Side-chain recognition between a minibinder and a DUF7793 protein

The target, a DUF7793 domain-containing protein from Flavobacteriaceae: MVSIENNYAFYKLDGRILYIRYHIGIVITLNAAVKIVADRIRLQDGVSYPALCDIRGVREVHKPARDYLALEGSVLLKAVAFIVENPMSEVLSMFYLKTTKPPVPTQSFQNQRDAERFLTDFL

The starting binder, a helical chain of 65 residues: NSKVTAKFQEKIKKIYEQVLKANDPEQIKVVMDMVKEEMEETKNPEEAKLWKELYDKLLKLLEKH

Predicted starting complex, target first:
Amino acid sequence: MVSIENNYAFYKLDGRILYIRYHIGIVITLNAAVKIVADRIRLQDGVSYPALCDIRGVREVHKPARDYLALEGSVLLKAVAFIVENPMSEVLSMFYLKTTKPPVPTQSFQNQRDAERFLTDFL
Amino acid sequence: NSKVTAKFQEKIKKIYEQVLKANDPEQIKVVMDMVKEEMEETKNPEEAKLWKELYDKLLKLLEKH
Repeated sequence: MVSIENNYAFYKLDGRILYIRYHIGIVITLNAAVKIVADRIRLQDGVSYPALCDIRGVREVHKPARDYLALEGSVLLKAVAFIVENPMSEVLSMFYLKTTKPPVPTQSFQNQRDAERFLTDFL
Repeated sequence: NSKVTAKFQEKIKKIYEQVLKANDPEQIKVVMDMVKEEMEETKNPEEAKLWKELYDKLLKLLEKH
């Protein structure tokens, strides 16, 4: 199990699933999105994983950041599951999925168990 | 297409319900900005109309704060 943290997120890799939890109150600008993706790719060390992304702490995602996360941010990802257990995170995930076309299977869930079940199809 | 419109109307209703549940004027403003962006980008006039209706409802909600 390997983990890293930057100004935007905590990352954990258990050898099967990449877990990402965004910090509470974060605003994801394009510059933030670039760093978020760069640190994830570095942690993955050339290996593709399905990812569980806990976005419950996210306050806002700028449009250029959404586009970056969907396209460049899909590198080395097999699938993405969002955790959206609060009203704002549900809204943010709905906008992301409506307004971008992520090239990997991407879905939102109210809890970690359902998200992990979805991701097991992409191990 | 009534199926596309009905599914989209359901999404609009859910966005409003989540913003109302959050009850936070800063979050209302964030969502209004995103709704405005979608309204301006969509090529579908029925979607544009529904985004505008949501924007107007959110503005009314913000004015109550």

The site comprised a largely hydrophobic helical stretch of the target (P87, M88, V91, L92, M94, F95), edged by E90, K98 and T99, and a mostly basic patch (R59, E60, K63, R66). Binder helix 1 lay along the hydrophobic stretch, helix 2 spanned both regions, and helix 3 reached F95 and K98. All structures and binding outcomes here were computed, not measured. Each design was made from the template, the best design up to that point.

1. I15V with Q18F was predicted to impair binding. In helix 1, the shorter V15 kept target V91 and F95 but lost M94. F18 reached M94, yet gave up the glutamine's hydrogen bond to target E90. Either loss could have been responsible.

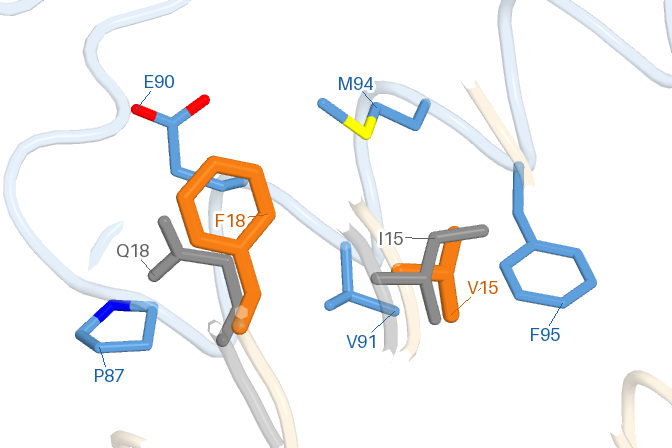
Binder edits I15V and Q18F near target E90, V91, M94 and F95, with old side chains gray, new ones orange and target residues blue. In every panel, a dashed line is a polar contact in that particular model; the text goes by what most predictions agree on, which may be fewer bonds.

2. V30Y with M34K made the design far less likely to bind, by the model. V30 had rested against target E60 and M88, and M34 against L92 and F95. The variant could not be placed reliably; a charge facing nonpolar residues, or tyrosine's bulk, may have been the obstacle.

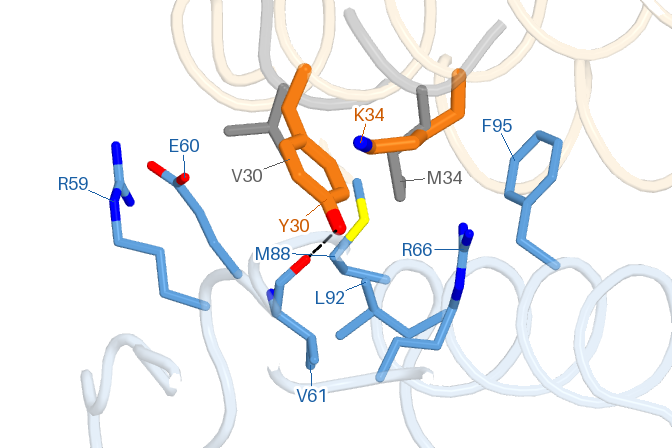
V30Y and M34K beside target E60, M88, L92 and F95.

3. E26Y with E37R was predicted to impair binding severely. Y26 gained packing and a hydrogen bond with target R59, but R37 forfeited the salt bridge to target R66 and only grazed K63. Repulsion from these basic residues probably outweighed the gain.

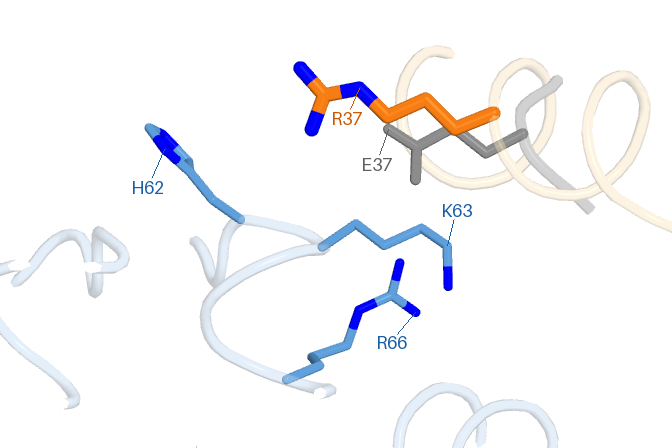
E37R beside target H62, K63 and R66.

4. With K14N and M34I, modelled binding became much less likely. K14 had paired with target E90 and touched M94, while M34 covered L92 and F95. No dependable complex emerged, so the missing charge and the stiffer, branched isoleucine both remained suspects.

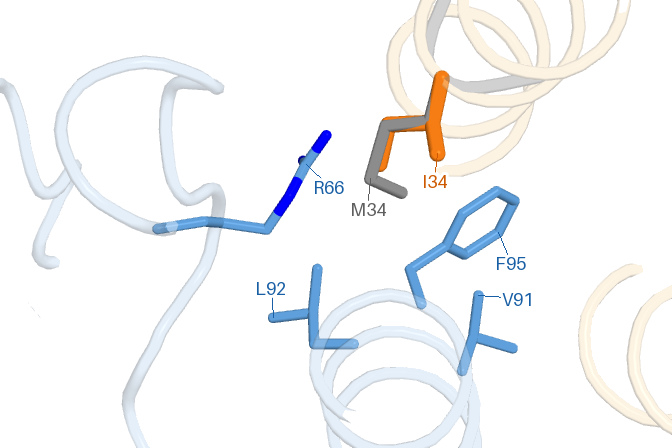
M34I, overlaid on the template's pose, near target R66, V91, L92 and F95.

5. V35F with E47W greatly impaired predicted binding. V35 had met target F95, and E47, in helix 3, had formed a salt bridge with target K98. The design's placement was uncertain, but crowding by large rings and loss of the ion pair were plausible causes.

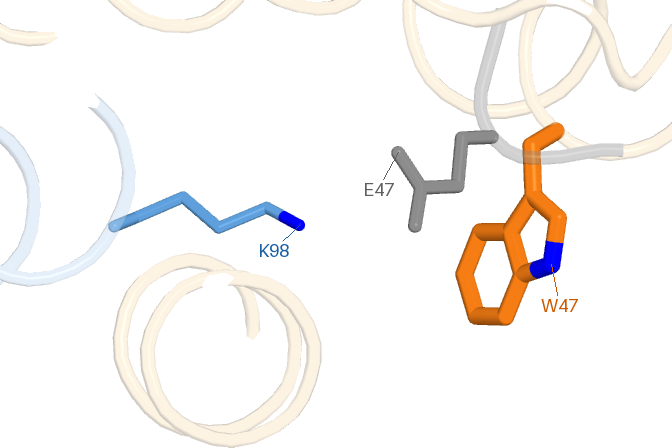
E47W, overlaid on the template's pose, near target K98.

6. V35L with E37Q left predicted binding about the same, and the template was retained. L35 still touched target F95. Q37 traded the salt bridge with target R66 for a hydrogen bond to the K63 backbone, while binder E41 lost its ion pair with K63 and binder E38 moved against that lysine. A neutral polar residue thus seemed tolerable at 37.

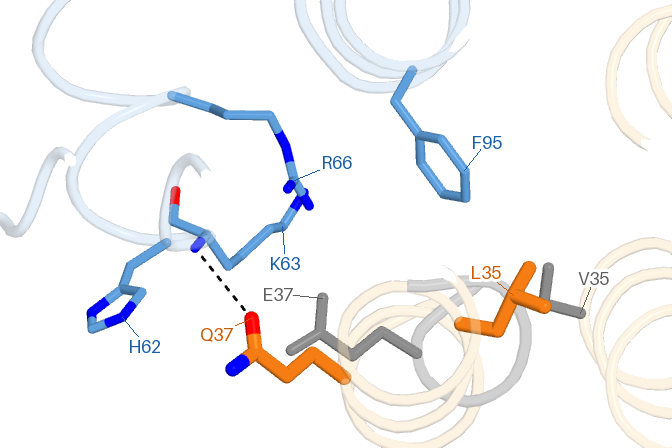
V35L and E37Q with target H62, K63, R66 and F95.

7. The design carrying Q18I and E37G was less likely to bind, by the model. I18 kept the packing but lost the hydrogen bond to target E90. G37 made no lasting contact, and glycine also tends to destabilize helices. A new salt bridge from binder E26 to target R59 apparently did not compensate.

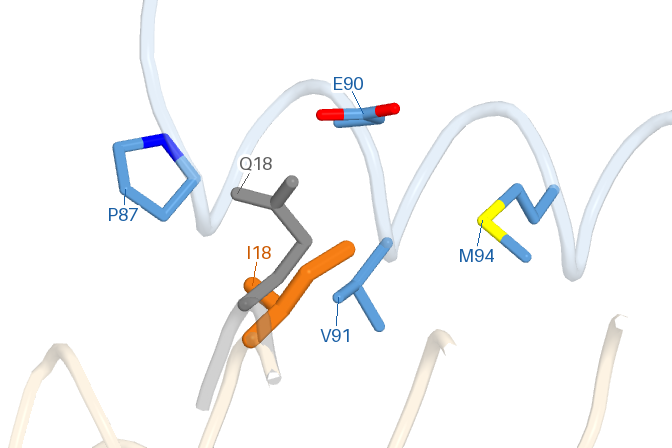
Q18I among target P87, E90, V91 and M94.

8. I15L with E47F was predicted to impair binding. L15 held target M94 and F95 but lost V91, and F47 found no stable partner in place of target K98. Binder D33 also came near the like-charged target E60. The added hydrophobic surface at 47 seemed to go unused.

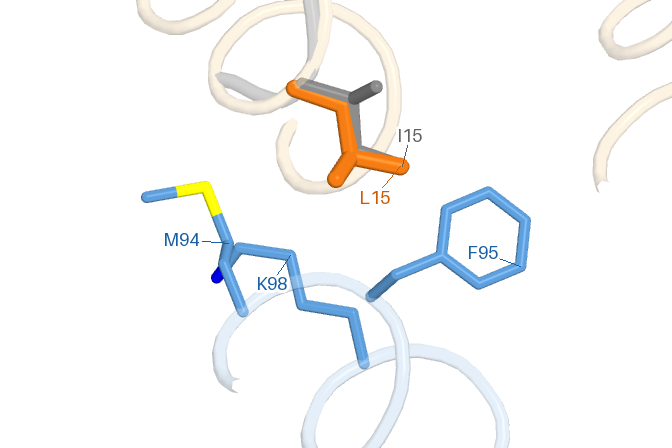
I15L near target M94, F95 and K98, with the template overlaid on the new pose.

9. Q27S with V30I was predicted to improve binding greatly, and this design became the template. S27 only brushed target P87, M88 and V91, whereas glutamine had leaned on M88; I30 kept E60 and M88. Binder K11 gained a hydrogen bond to the target K98 backbone. A smaller residue at 27 and a larger one at 30 may have seated helix 2 better, though their effects were not separated.

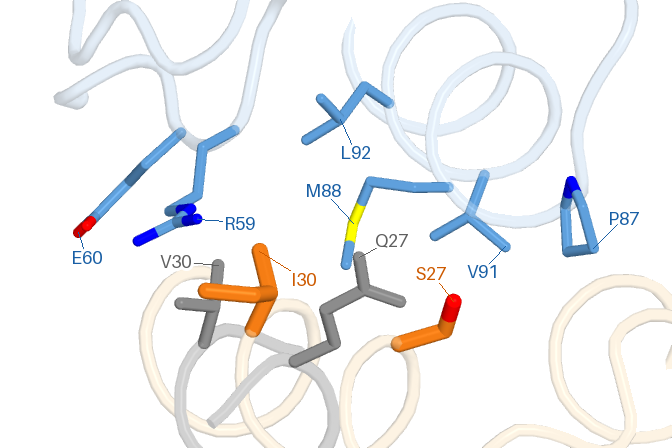
Q27S and V30I with target E60, P87, M88 and V91.

10. V31L with E41K made binding far less likely in the model. V31 had lain against target V91 and F95, and E41 against K63. No clear binding mode was found. Leucine may have overfilled its space, and K41 would have faced another lysine.

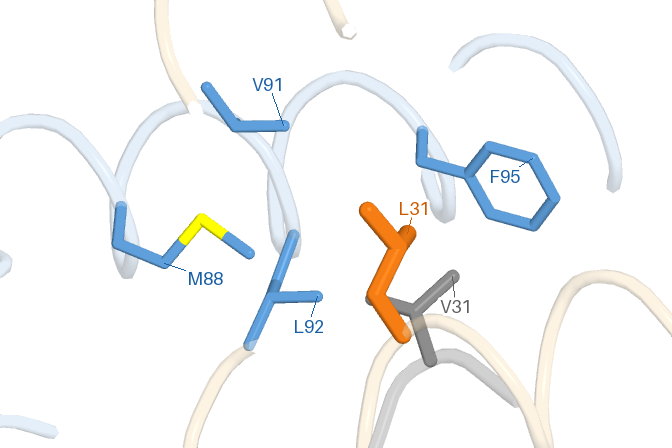
V31L near target M88, V91, L92 and F95.

11. V35W and E37Y together sharply impaired predicted binding, leaving the pose unresolved. V35 had touched target F95, while E37 had engaged the K63 backbone and the R66 charge. Since leucine and glutamine had been tolerated here in the starting sequence, aromatic bulk was a likely problem.

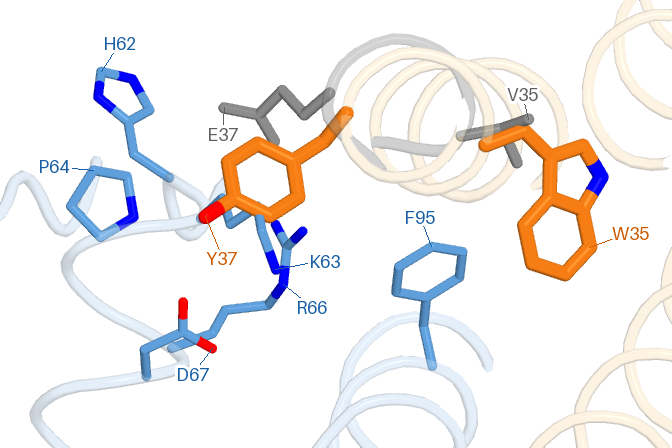
V35W and E37Y, overlaid on the template's pose, near target K63, R66 and F95.

12. With I15Y and A22E, the design was much less likely to bind, by the model. I15 had fitted against target M94, F95 and K98, and A22 had skimmed P87 and V91. Without a trustworthy pose, one could only infer that a large ring or a charge suited these mostly nonpolar surroundings poorly.

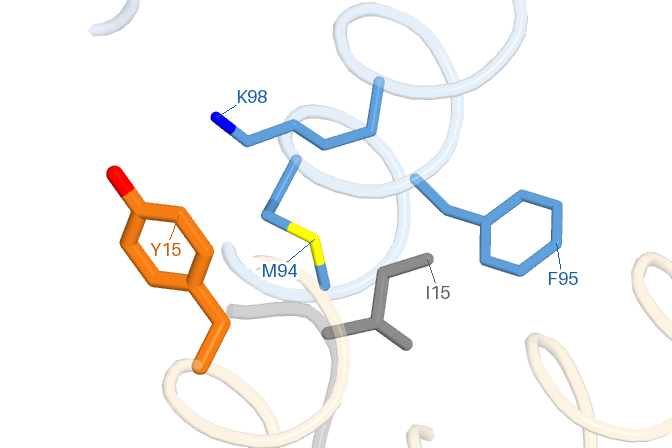
I15Y, overlaid on the template's pose, near target M94, F95 and K98.

13. A22L with E38H was predicted to impair binding greatly. L22 reached target M88, and H38 kept F95 and T99 but lost glutamate's salt bridges to K63 and R66. The binder shifted, and its K11 parted from target K98. Lost charge pairing or displacement by leucine could have been the cause.

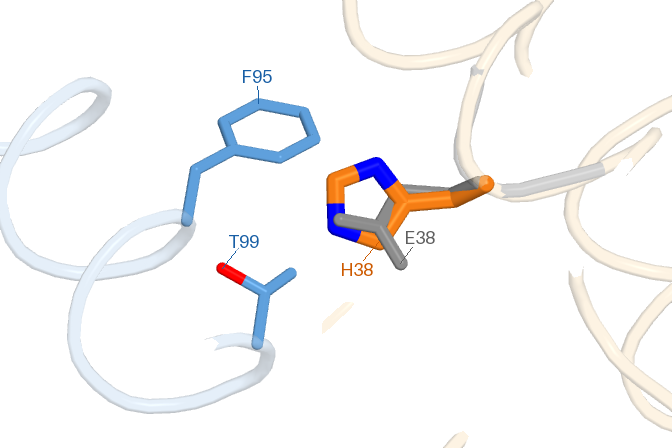
E38H near target F95 and T99, with the template overlaid on the new pose.

14. F8L with S27T made the design more likely to bind, by the model, and both edits entered the template. T27 settled against target M88 and V91, which serine had only grazed, suggesting that the extra methyl group filled a gap. Neither residue at 8 held a lasting target contact, although an indirect contribution remained possible.

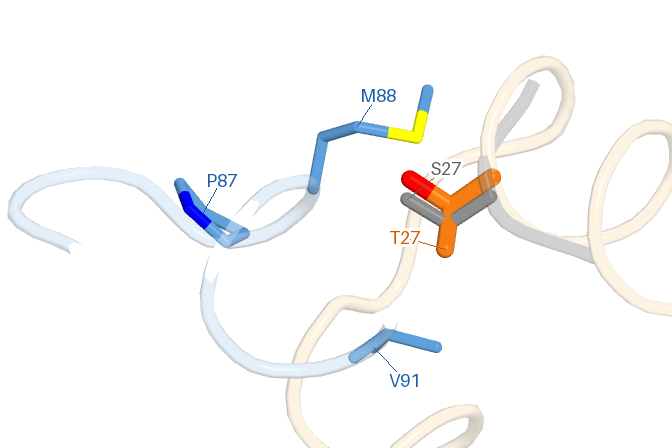
S27T beside target P87, M88 and V91.

15. V31A with E37P strongly impaired modelled binding. A31 retained only a faint touch on target F95. P37 still met target K63 but lost the hydrogen bond to its backbone and the salt bridge to R66. Proline, lacking a backbone NH, may also have distorted helix 2.

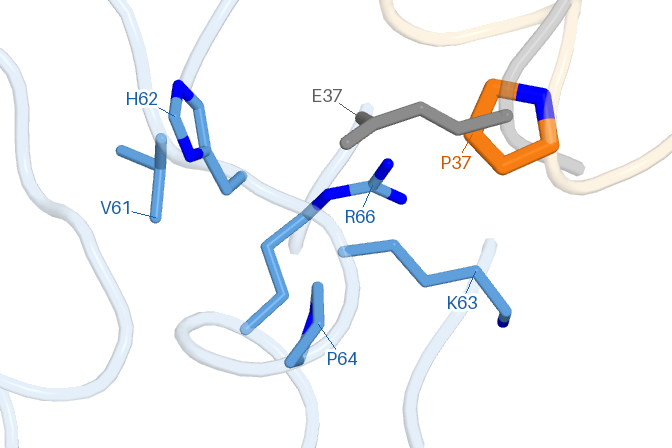
E37P beside target H62, K63 and R66.

16. V19I with E37K left the design far less likely to bind, by the model. I19 made fuller contact with target V91, but K37 lost glutamate's hold on H62, K63 and R66. As in design 3, a positive residue at 37 appeared mismatched to the basic patch.

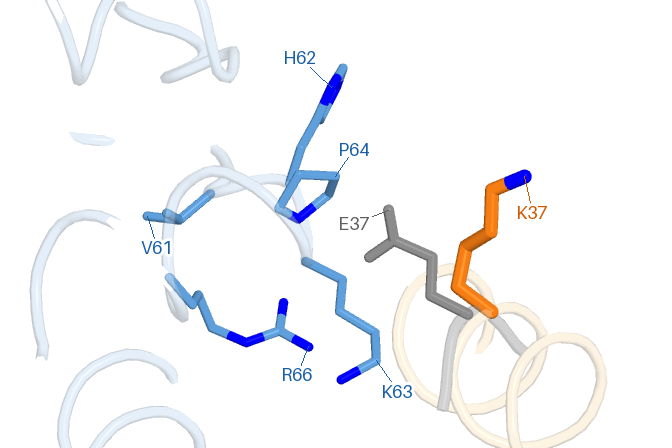
E37K beside target H62, K63 and R66.

17. A22I with E38R was predicted to impair binding severely, and no reliable pose remained. A22 had touched target P87, and E38 had paired with K63 and R66. Charge reversal was a plausible cause, but, as in design 13, enlargement at 22 could not be excluded.

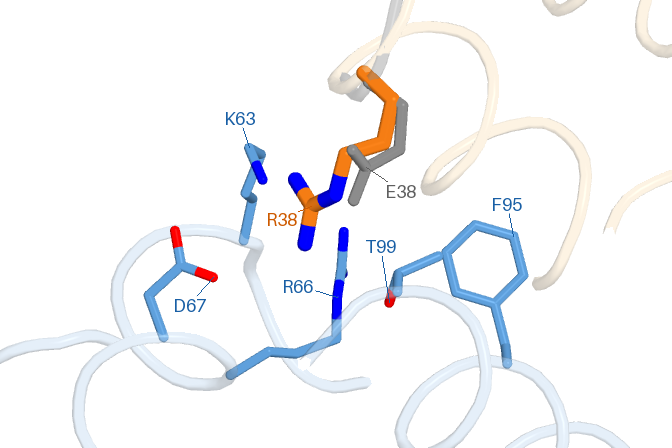
E38R, overlaid on the template's pose, near target K63, R66, F95 and T99.

18. K11F with E26D was predicted to improve binding, and both edits were kept. F11 surrendered the hydrogen bond to the target K98 backbone but spread across M94, F95 and K98, while binder I15 regained V91 and M94. D26 lost target M88 yet preserved the salt bridge to R59. Broader hydrophobic burial probably helped, though neither edit was tested alone.

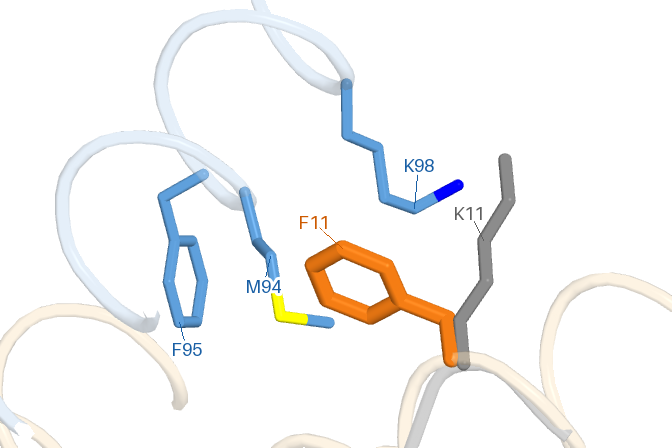
K11F near target M94, F95 and K98, with the previous template overlaid on the new pose.

Design 18 was the best overall and, by the model, far more likely to bind than the start. It carried F8L, K11F, E26D, Q27T and V30I, and its interface was confidently predicted.

The final sequence: NSKVTAKLQEFIKKIYEQVLKANDPDTIKIVMDMVKEEMEETKNPEEAKLWKELYDKLLKLLEKH

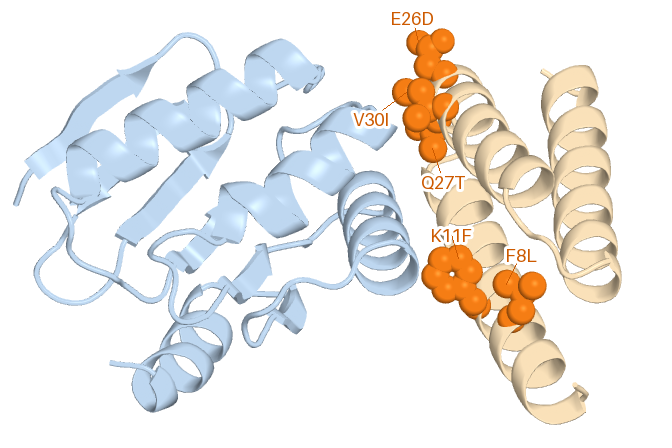
The whole final complex, with the target pale blue, the binder pale orange and side chains that differ from the start as orange spheres.

The predictions favored close-fitting nonpolar cover for the target's hydrophobic stretch: an aromatic at binder position 11 and isoleucine at 15 over M94 and F95, compact branched residues at 27 and 30 around M88, and binder M34 and W51 against F95. Binder Q18 lay where this surface met target E90. Facing the basic patch, they favored acids, with binder D24 and D26 at target R59, E37 at R66 and E41 at K63, although glutamine was tolerated at 37.

They disfavored positive charge at binder positions 34, 37, 38 and 41, glycine or proline at 37, aromatics at 15, 30, 35 and 47, hydrophobic replacements for Q18, larger residues at 22 and resizing of V31. Because the edits came in pairs, each of these single-position preferences remained an inference.